The surface that this binder covers is formed mainly by one face of a helix and the loops beside it, where a patch of nonpolar side chains lies among charged ones. It belongs to a two-component system response regulator from Acuticoccus, and the sequence may represent just one domain of that protein.

Target sequence: MRVLVVEDEPHIAEAVTFLLEREGHQVTVVASGADAGAAVGGCDLLVLDIMLPGRSGFDIARDVLALAQRPKICVLTAKGQKEDRERMLKMGVDAFVSKPFSNSELMETVRGLAAP

The binder is a helical miniprotein of 71 residues that meets the target with its second and third helices.

Starting design: QKLTAEEFVEQNRERLRKARELIRKGRIDEGRELFLDFFSEGREQIADRDAWAQLVMNYSAEARELVRAAQ

A model of the two together, with the target as the first chain:
């Protein structure tokens, strides 16, 4: 898959990129919500950290879900964000993973979204 | 020879203690910088890239929580 990772922490972005590329995915990283809109075209999966500075991760997810041809969306949330999970479910995002998460937990989720 | 993630964490005990203390005292940028140094050096020194990736996920989550609690 072509995967867009929206993550402002460079080491998190690098760690996620490493795991995804090892599984054969093509990864693009943007560090801000402002840049995500321009980059989302042509990706198959959006991995979105909802705790970005600037534009709300919820607003990004909403805009992407409204696209005629949208990627699947995996949201990375903070532990204990019950209201964020409920909001994501109502919006129709495809998956969420709570931080901190194991490498295998993230990759199992991504494999489920990549299934033909 | 490179280190296991556990050996690397042990060698960096004081850096982590200082980073946590700085953040709790409200010196957030200084503490964040110590966490970033820890991640960068771990990338170079930890043999297992899966272990490094997991270390980043765990400790970045801790750093974010400390910053949130200090606000």
């Amino acid at each position: 898959m072509r995967v867009l990772v929206v993550e402002d922490e460079p080491h998190i972005a690098e760690a996620v990129t490493f795991l995804l590329e090892r599984e054969g995915h093509q990864v693009t990283v943007v560090a801000s919500g402002a840049d995500a809109g321009a980059a989302v075209g042509g990706c198959d999966l959006l991995v979105l950290d909802i705790m970005l500075p600037g534009r709300s991760g919820f607003d990004i997810a909403r805009d992407v879900l409204a696209l005629a041809q949208r990627p699947k969306i995996c949201v990375l949330t903070a532990k204990g964000q019950k209201e964020d999970r409920e909001r994501m479910l109502k919006m129709g995002v495809d998956a969420f993973v709570s931080k901190p998460f194991s490498n295998s937990e993230l990759m199992e989720t991504v494999r489920g979204l990549a299934a033909p | 020879q490179k280190l296991t993630a556990e050996e690397f964490v042990e060698q960096n005990r004081e850096r982590l203690r200082k980073a946590r203390e700085l953040i709790r005292k409200g010196r957030i940028d200084e503490g964040r910088e110590l966490f970033l140094d820890f991640f960068s050096e771990g990338r170079e020194q930890i043999a297992d890239r899966d272990a490094w990736a997991q270390l980043v996920m765990n400790y970045s989550a801790e750093a974010r929580e400390l910053v949130r609690a200090a606000q």

Every structure and every verdict on binding here is a prediction from a model of the interface, not a measurement. Each candidate carries one or more replacements in the binder and is compared with the best design so far, from which it is made.

The first candidate combines Ser40Thr, Arg43His and Asp50Glu. In the starting design, Ser40 hydrogen-bonds to the target's His11, Arg43 forms a salt bridge with its Glu14, and Asp50 pairs with its Arg22 while making a backbone hydrogen bond with its Asn103. The calculation strongly disfavors the combination. No reliable bound arrangement emerges, so the blame cannot be divided, although each replacement alters the reach or shape of a polar contact.

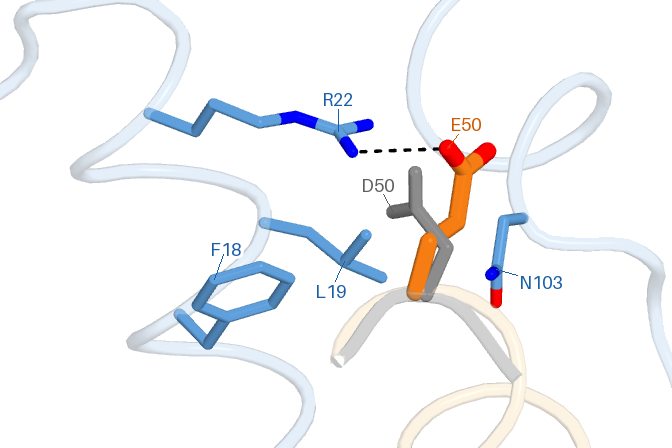
Asp50Glu, with the old side chain in gray, the new one in orange, and the target's Phe18, Leu19, Arg22 and Asn103 in blue. The close-ups each come from a single predicted structure, whose polar contacts are dashed; the text follows the consensus of the predictions, so the two can differ.

Phe39Ser exchanges an aromatic ring that rests against the target's His11 for a small polar group. This candidate is a poorer predicted binder. Its position on the target is uncertain, but serine probably offers the histidine too little nonpolar surface.

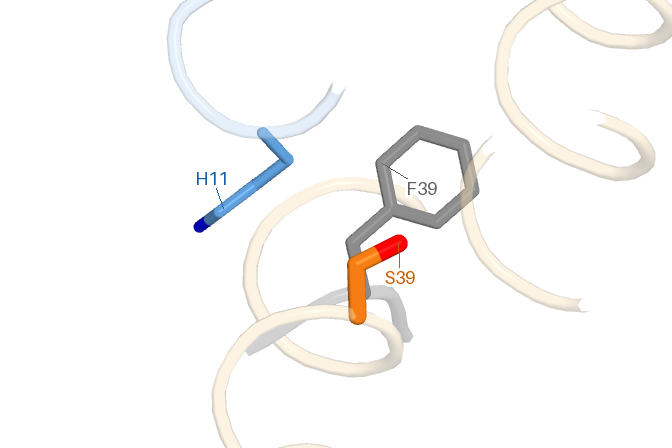
Phe39Ser beside the target's His11.

Arg49Ile acts on the third helix, where the arginine forms a salt bridge with the target's Glu14 and lies against its Phe18. The result is a predicted loss. Isoleucine still meets Phe18 but cannot pair with the glutamate, so the missing charge or the shorter, branched shape may be responsible.

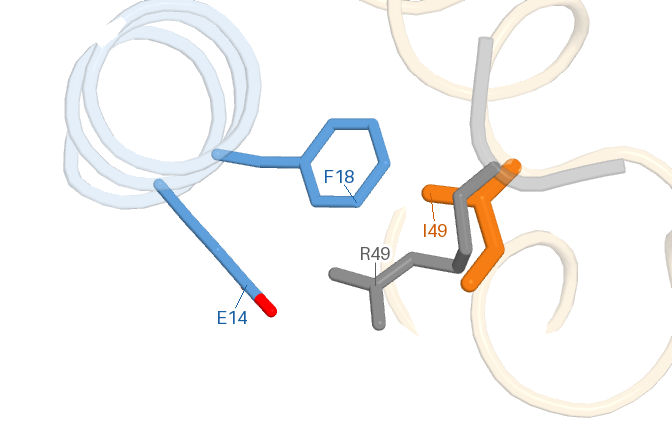
Arg49Ile with the target's Glu14 and Phe18.

Gln54Asp alters a residue that hydrogen-bonds to the target's backbone at Phe101 and Asn103 and fits against its Ser102 and Asn103. The replacement is disfavored by the calculation, and the complex cannot be modeled with confidence. Aspartate is shorter and lacks the amide's hydrogen-bond donor, which plausibly makes it a poor partner for this backbone.

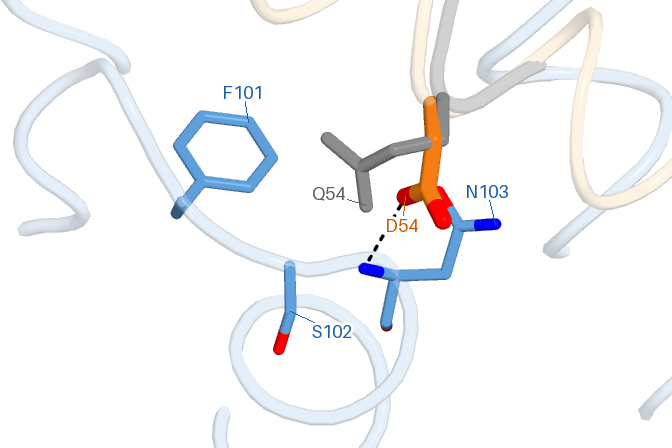
Gln54Asp with the target's Phe101, Ser102 and Asn103.

Arg49Tyr, Asp50Ser and Ala53Tyr come together in the next candidate. On the target, Glu14 and Phe18 meet the original arginine, Arg22 and Asn103 the aspartate, and Ala15 the alanine. A large predicted loss follows, with no dependable placement of the binder. Lost salt bridges and crowding by a ring in place of a methyl group are both possible causes.

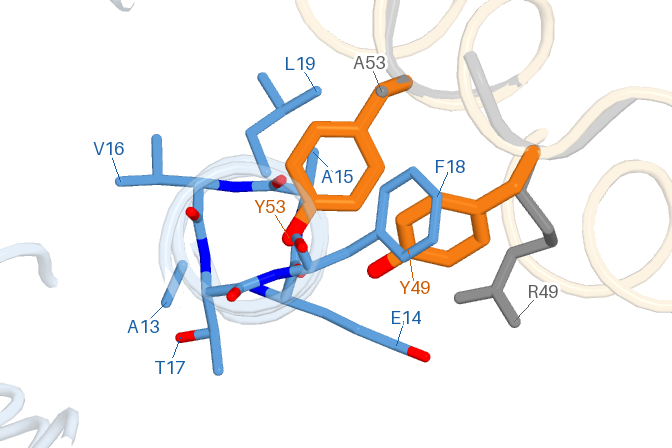
Ala53Tyr and Arg49Tyr laid onto the earlier design's pose, along the target's residues Ala13 to Leu19.

Another candidate joins Val56Leu, Asn58Ser and Arg64Pro. Val56 nestles among the target's His11, Ile12 and Ala15, while Asn58 only grazes its Pro100. Arg64 forms salt bridges with the target's Glu7, Asp8 and Asp49, close to its Lys99. The candidate is a much poorer predicted binder, and its contacts are unresolved. Proline, which interrupts a helix's hydrogen bonding, is a natural suspect, but its effect is not isolated.

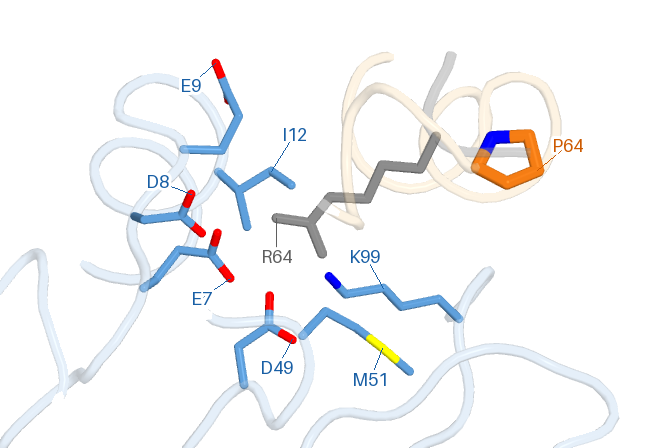
Arg64Pro near target residues including Glu7, Asp8, Asp49 and Lys99.

Arg43Lys changes the basic side chain that leans on the target's Glu14 and pairs with its charge. Predicted binding is essentially unchanged, and the starting design remains the best design so far. Lysine preserves both interactions, suggesting that either long cation serves. The binder's Arg49 loses its own salt bridge to Glu14 in this model, so that bridge appears dispensable here.

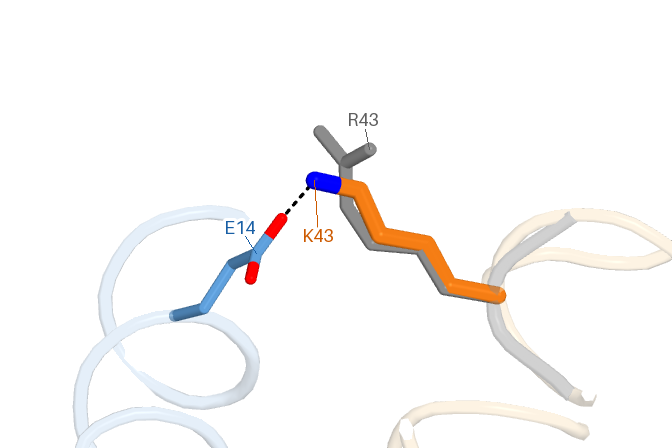
Arg43Lys facing the target's Glu14.

Arg49Trp puts a broad ring system in place of the arginine that engages the target's Glu14 and Phe18. The calculation disfavors it. Tryptophan retains the Phe18 contact without the salt bridge, and farther along the helix the binder's Ala61 comes against the target's Lys99. As with isoleucine, touching Phe18 seems insufficient to replace what arginine offers in this design.

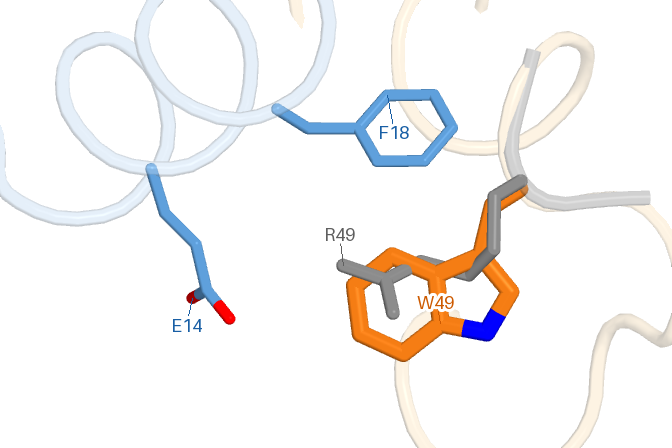
Arg49Trp with the target's Glu14 and Phe18.

Leu36His replaces a leucine of the second helix that lies against the target's His11. This brings a predicted gain, and the candidate becomes the best design so far, so His36 is carried forward. The new histidine touches the same residue. A flat, polar ring may complement His11 better than a branched hydrocarbon does, but the contacts alone do not explain the difference.

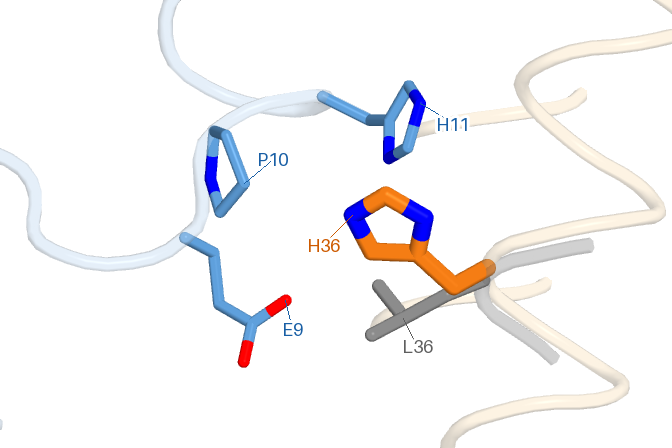
Leu36His with the target's Glu9, Pro10 and His11.

Arg64Glu reverses a charge. In the His36 design, the arginine sits near the target's positively charged Lys99 and no longer shows the salt bridges it made at the start. The reversal is favored by the calculation, and Glu64 joins the best design so far. Glutamate forms a salt bridge with Lys99, though it also lies near the target's negative Asp49. The likely reading is that, in this region of mixed charge, pairing with the lysine outweighs repulsion from the aspartate. Elsewhere, the binder's Trp52 gains contact with the target's His11, while the binder's Ala53 parts from the target's Leu19.

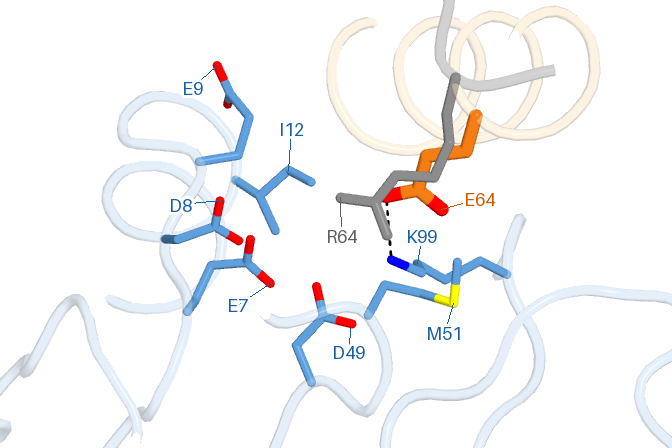
Arg64Glu among target residues including Glu7, Asp8, Asp49 and Lys99.

Asp37Glu, Phe39Leu and Arg49Leu are made together. Asp37 has no persistent contact with the target, Phe39 rests on its His11, and Arg49 now touches only its Phe18. The calculation finds little to choose between the designs, and the replacements are not kept. Each leucine maintains its predecessor's contact. The binder's Ser40 gains a backbone hydrogen bond with His11 as its Trp52 leaves that residue, and its Ala53 regains the target's Leu19. Arg49 may be easier to replace once its salt bridge is absent, although opposing effects could also cancel.

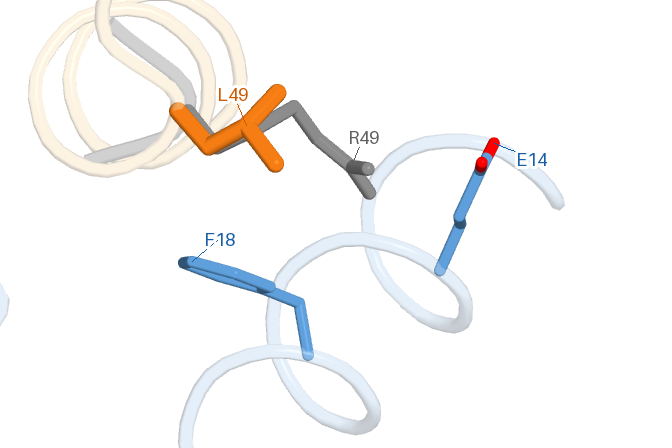
Arg49Leu with the target's Glu14 and Phe18.

The next candidate carries Ala53Gly, Gln54Ala and Glu64Arg. Beforehand, Ala53 touches the target's Ala15, Gln54 hydrogen-bonds to its backbone at Phe101 and Asn103, and Glu64 pairs with its Lys99. The predicted loss is large. Glycine scarcely reaches Ala15, the binder's Val56 loses that contact too, and Ala54 makes no lasting contact. Arg64 forms salt bridges with the target's Glu7 and Asp49 and touches its Met51, but again lies near Lys99. These new contacts apparently cannot make up for everything given up.

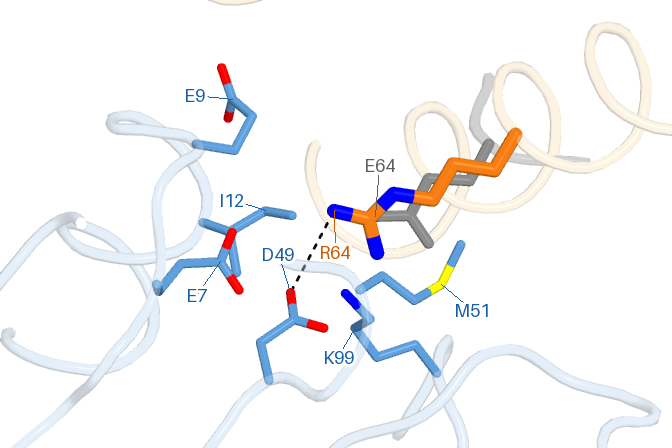
Glu64Arg near target residues including Glu7, Asp49, Met51 and Lys99.

Gln1His, Phe39Leu and Met57Ile make up another candidate. Gln1 has no regular partner on the target, Phe39 meets its His11, and Met57 spreads across its Ile12, Ala15 and Phe101. This is a better predicted binder, and all three replacements pass into the best design so far. His1 stays free of the target and Leu39 keeps the His11 contact, while Ile57 settles against the target's Pro100 and Phe101. The binder's Trp52 trades contact with His11 for the target's Phe18, and the binder's Ala53 reaches the target's Leu19. Compact isoleucine may let the third helix seat more closely, but the credit belongs to the set as a whole.

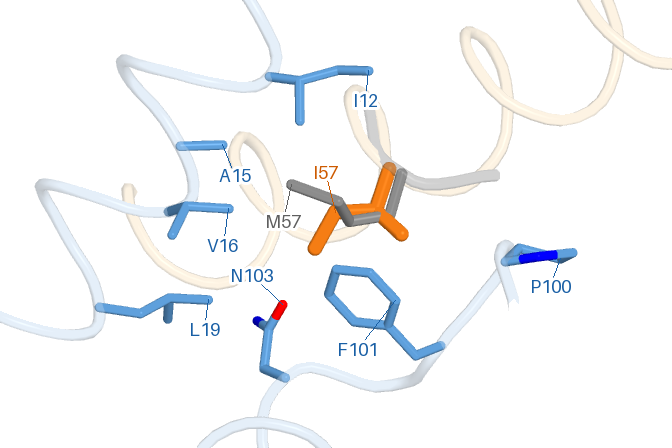
Met57Ile among target residues including Ile12, Ala15, Pro100 and Phe101.

Ser40Asp changes a serine that has both side-chain and backbone hydrogen bonds with the target's His11. The prediction hardly moves, and serine is retained. Aspartate keeps only the backbone bond, which suggests that the hydroxyl contributes little or that the new charge compensates for it.

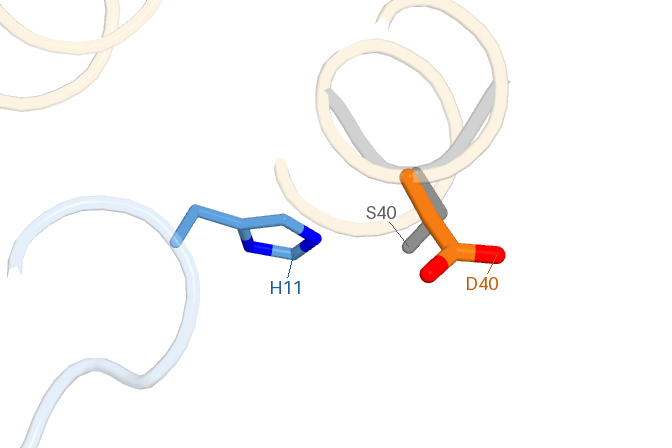
Ser40Asp beside the target's His11.

Asn58Val concerns a residue that merely brushes the target's Pro100 and Phe101. It is neither favored nor disfavored by the calculation, so asparagine stays. Valine makes only glancing contact with Pro100, and the position is probably too peripheral for added nonpolar surface to matter.

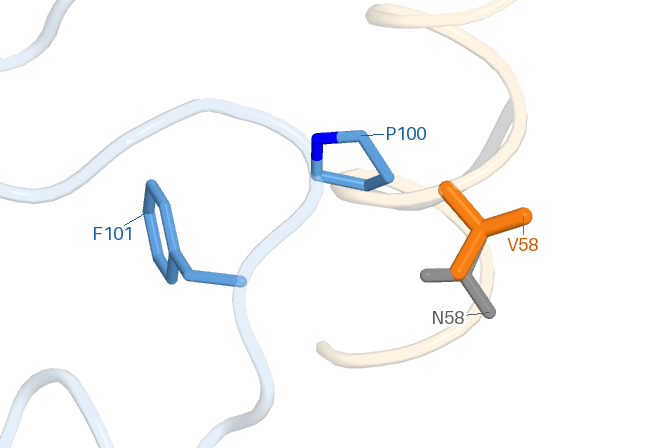
Asn58Val with the target's Pro100 and Phe101.

Leu39Ser replaces the leucine that now lies against the target's His11. The outcome is a large predicted loss. Serine still touches the histidine, but the neighboring binder residue Ser40 loses its side-chain hydrogen bond to it. Since Ser40Asp gives up that bond at no evident cost, reduced nonpolar bulk is the likelier cause, in agreement with Phe39Ser.

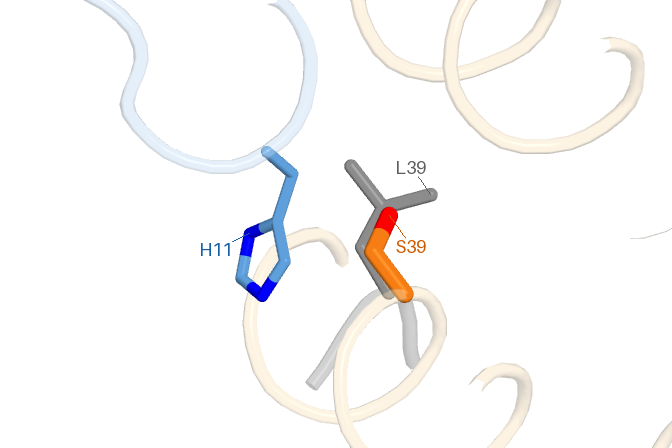
Leu39Ser beside the target's His11.

Asp50Thr removes the charge from a residue that forms a salt bridge with the target's Arg22 and has side-chain and backbone hydrogen bonds with its Asn103. The candidate is a poorer predicted binder. Threonine hydrogen-bonds to Arg22 and keeps only the backbone bond with Asn103, while the binder's Trp52 loses the target's Phe18. A neutral hydroxyl seems an incomplete substitute for a carboxylate between these partners.

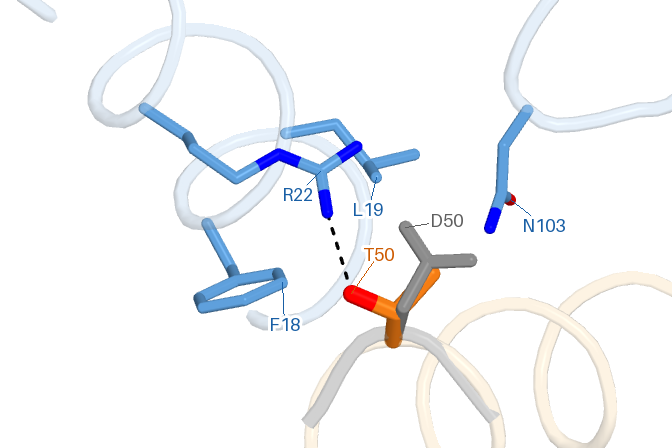
Asp50Thr with the target's Phe18, Leu19, Arg22 and Asn103.

Ala53Met lengthens a side chain whose methyl group sits against the target's Ala15 and Leu19. It is strongly disfavored by the calculation. Methionine keeps these contacts and adds the target's Phe18, but the binder's Asp50 loses its hydrogen bonds with the target's Asn103, and the binder's Trp52 lifts away from Ala15. The larger residue probably acts as a wedge, gaining contact at the expense of its neighbors.

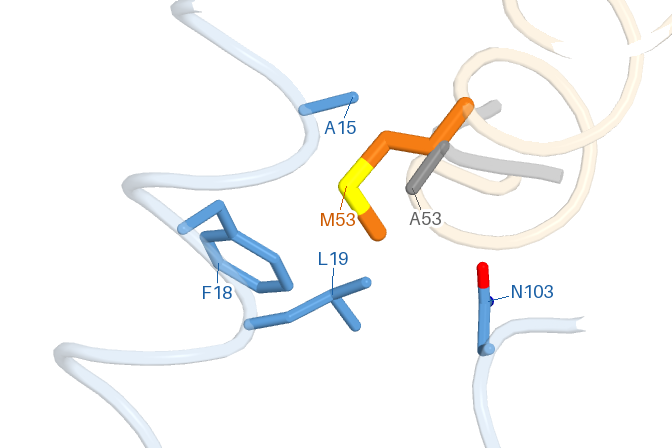
Ala53Met with the target's Ala15, Phe18, Leu19 and Asn103.

Gln54Ser shortens the residue that lies along the target's Ser102 and hydrogen-bonds to the backbone on either side. A predicted loss results. Serine only skims the target's Asn103, and the binder's Asp50 also loses its side-chain bond to that residue. Together with the aspartate replacement, this suggests that polarity is not enough without glutamine's reach.

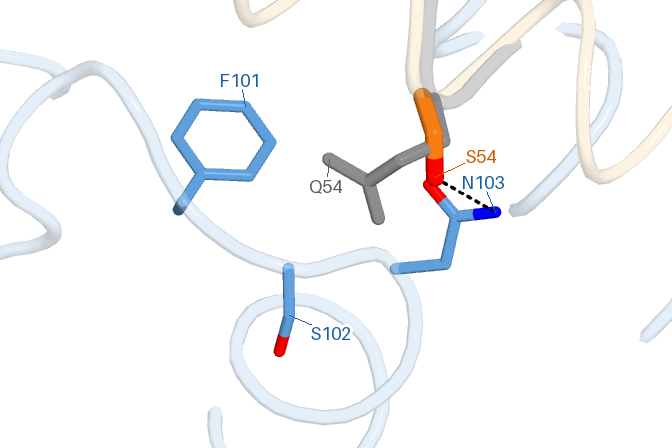
Gln54Ser with the target's Phe101, Ser102 and Asn103.

The best design overall carries Gln1His, Leu36His, Phe39Leu, Met57Ile and Arg64Glu. It is a far better predicted binder than the starting design, and its interface is modeled with confidence.

Final design: HKLTAEEFVEQNRERLRKARELIRKGRIDEGRELFHDFLSEGREQIADRDAWAQLVINYSAEAEELVRAAQ

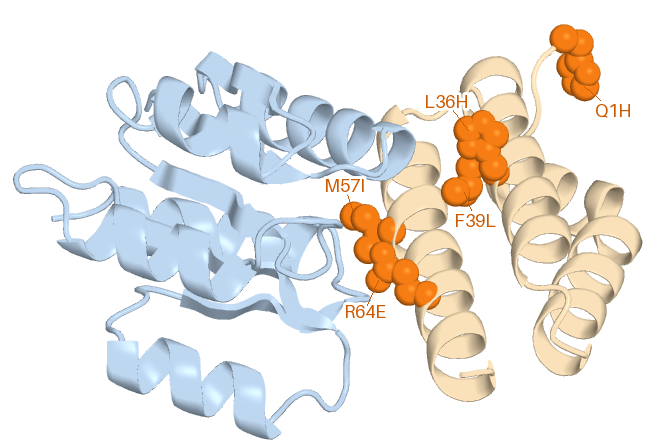
The whole final complex, with the target in pale blue, the binder in pale orange, and side chains that differ from the start as orange spheres.

Against this target, the predictions favor a closely fitted nonpolar center with matched polar groups around it. Near the target's His11, they prefer histidine to leucine at binder position 36 and call for a substantial nonpolar side chain, leucine or phenylalanine, at 39. The binder's Trp52, Ala53, Val56 and Ser60 cover the target's helix from His11 to Leu19, with a small residue preferred at 53; the others are not tested individually. The binder's Ile57, favored as part of a combination, and Ala61 cover the target's Lys99 to Phe101.

Around that center, the predictions favor a binder with arginine or lysine at 43 for the target's Glu14, aspartate at 50 for its Arg22 and Asn103, glutamine at 54 for its backbone, and glutamate at 64 for its Lys99. Arginine remains the best-supported choice at binder position 49, while 40 and 58 tolerate the single replacements tried. The changes to avoid, by these predictions, are serine at 39, added bulk at 53, loss of the charge at 50 and a shorter side chain at 54.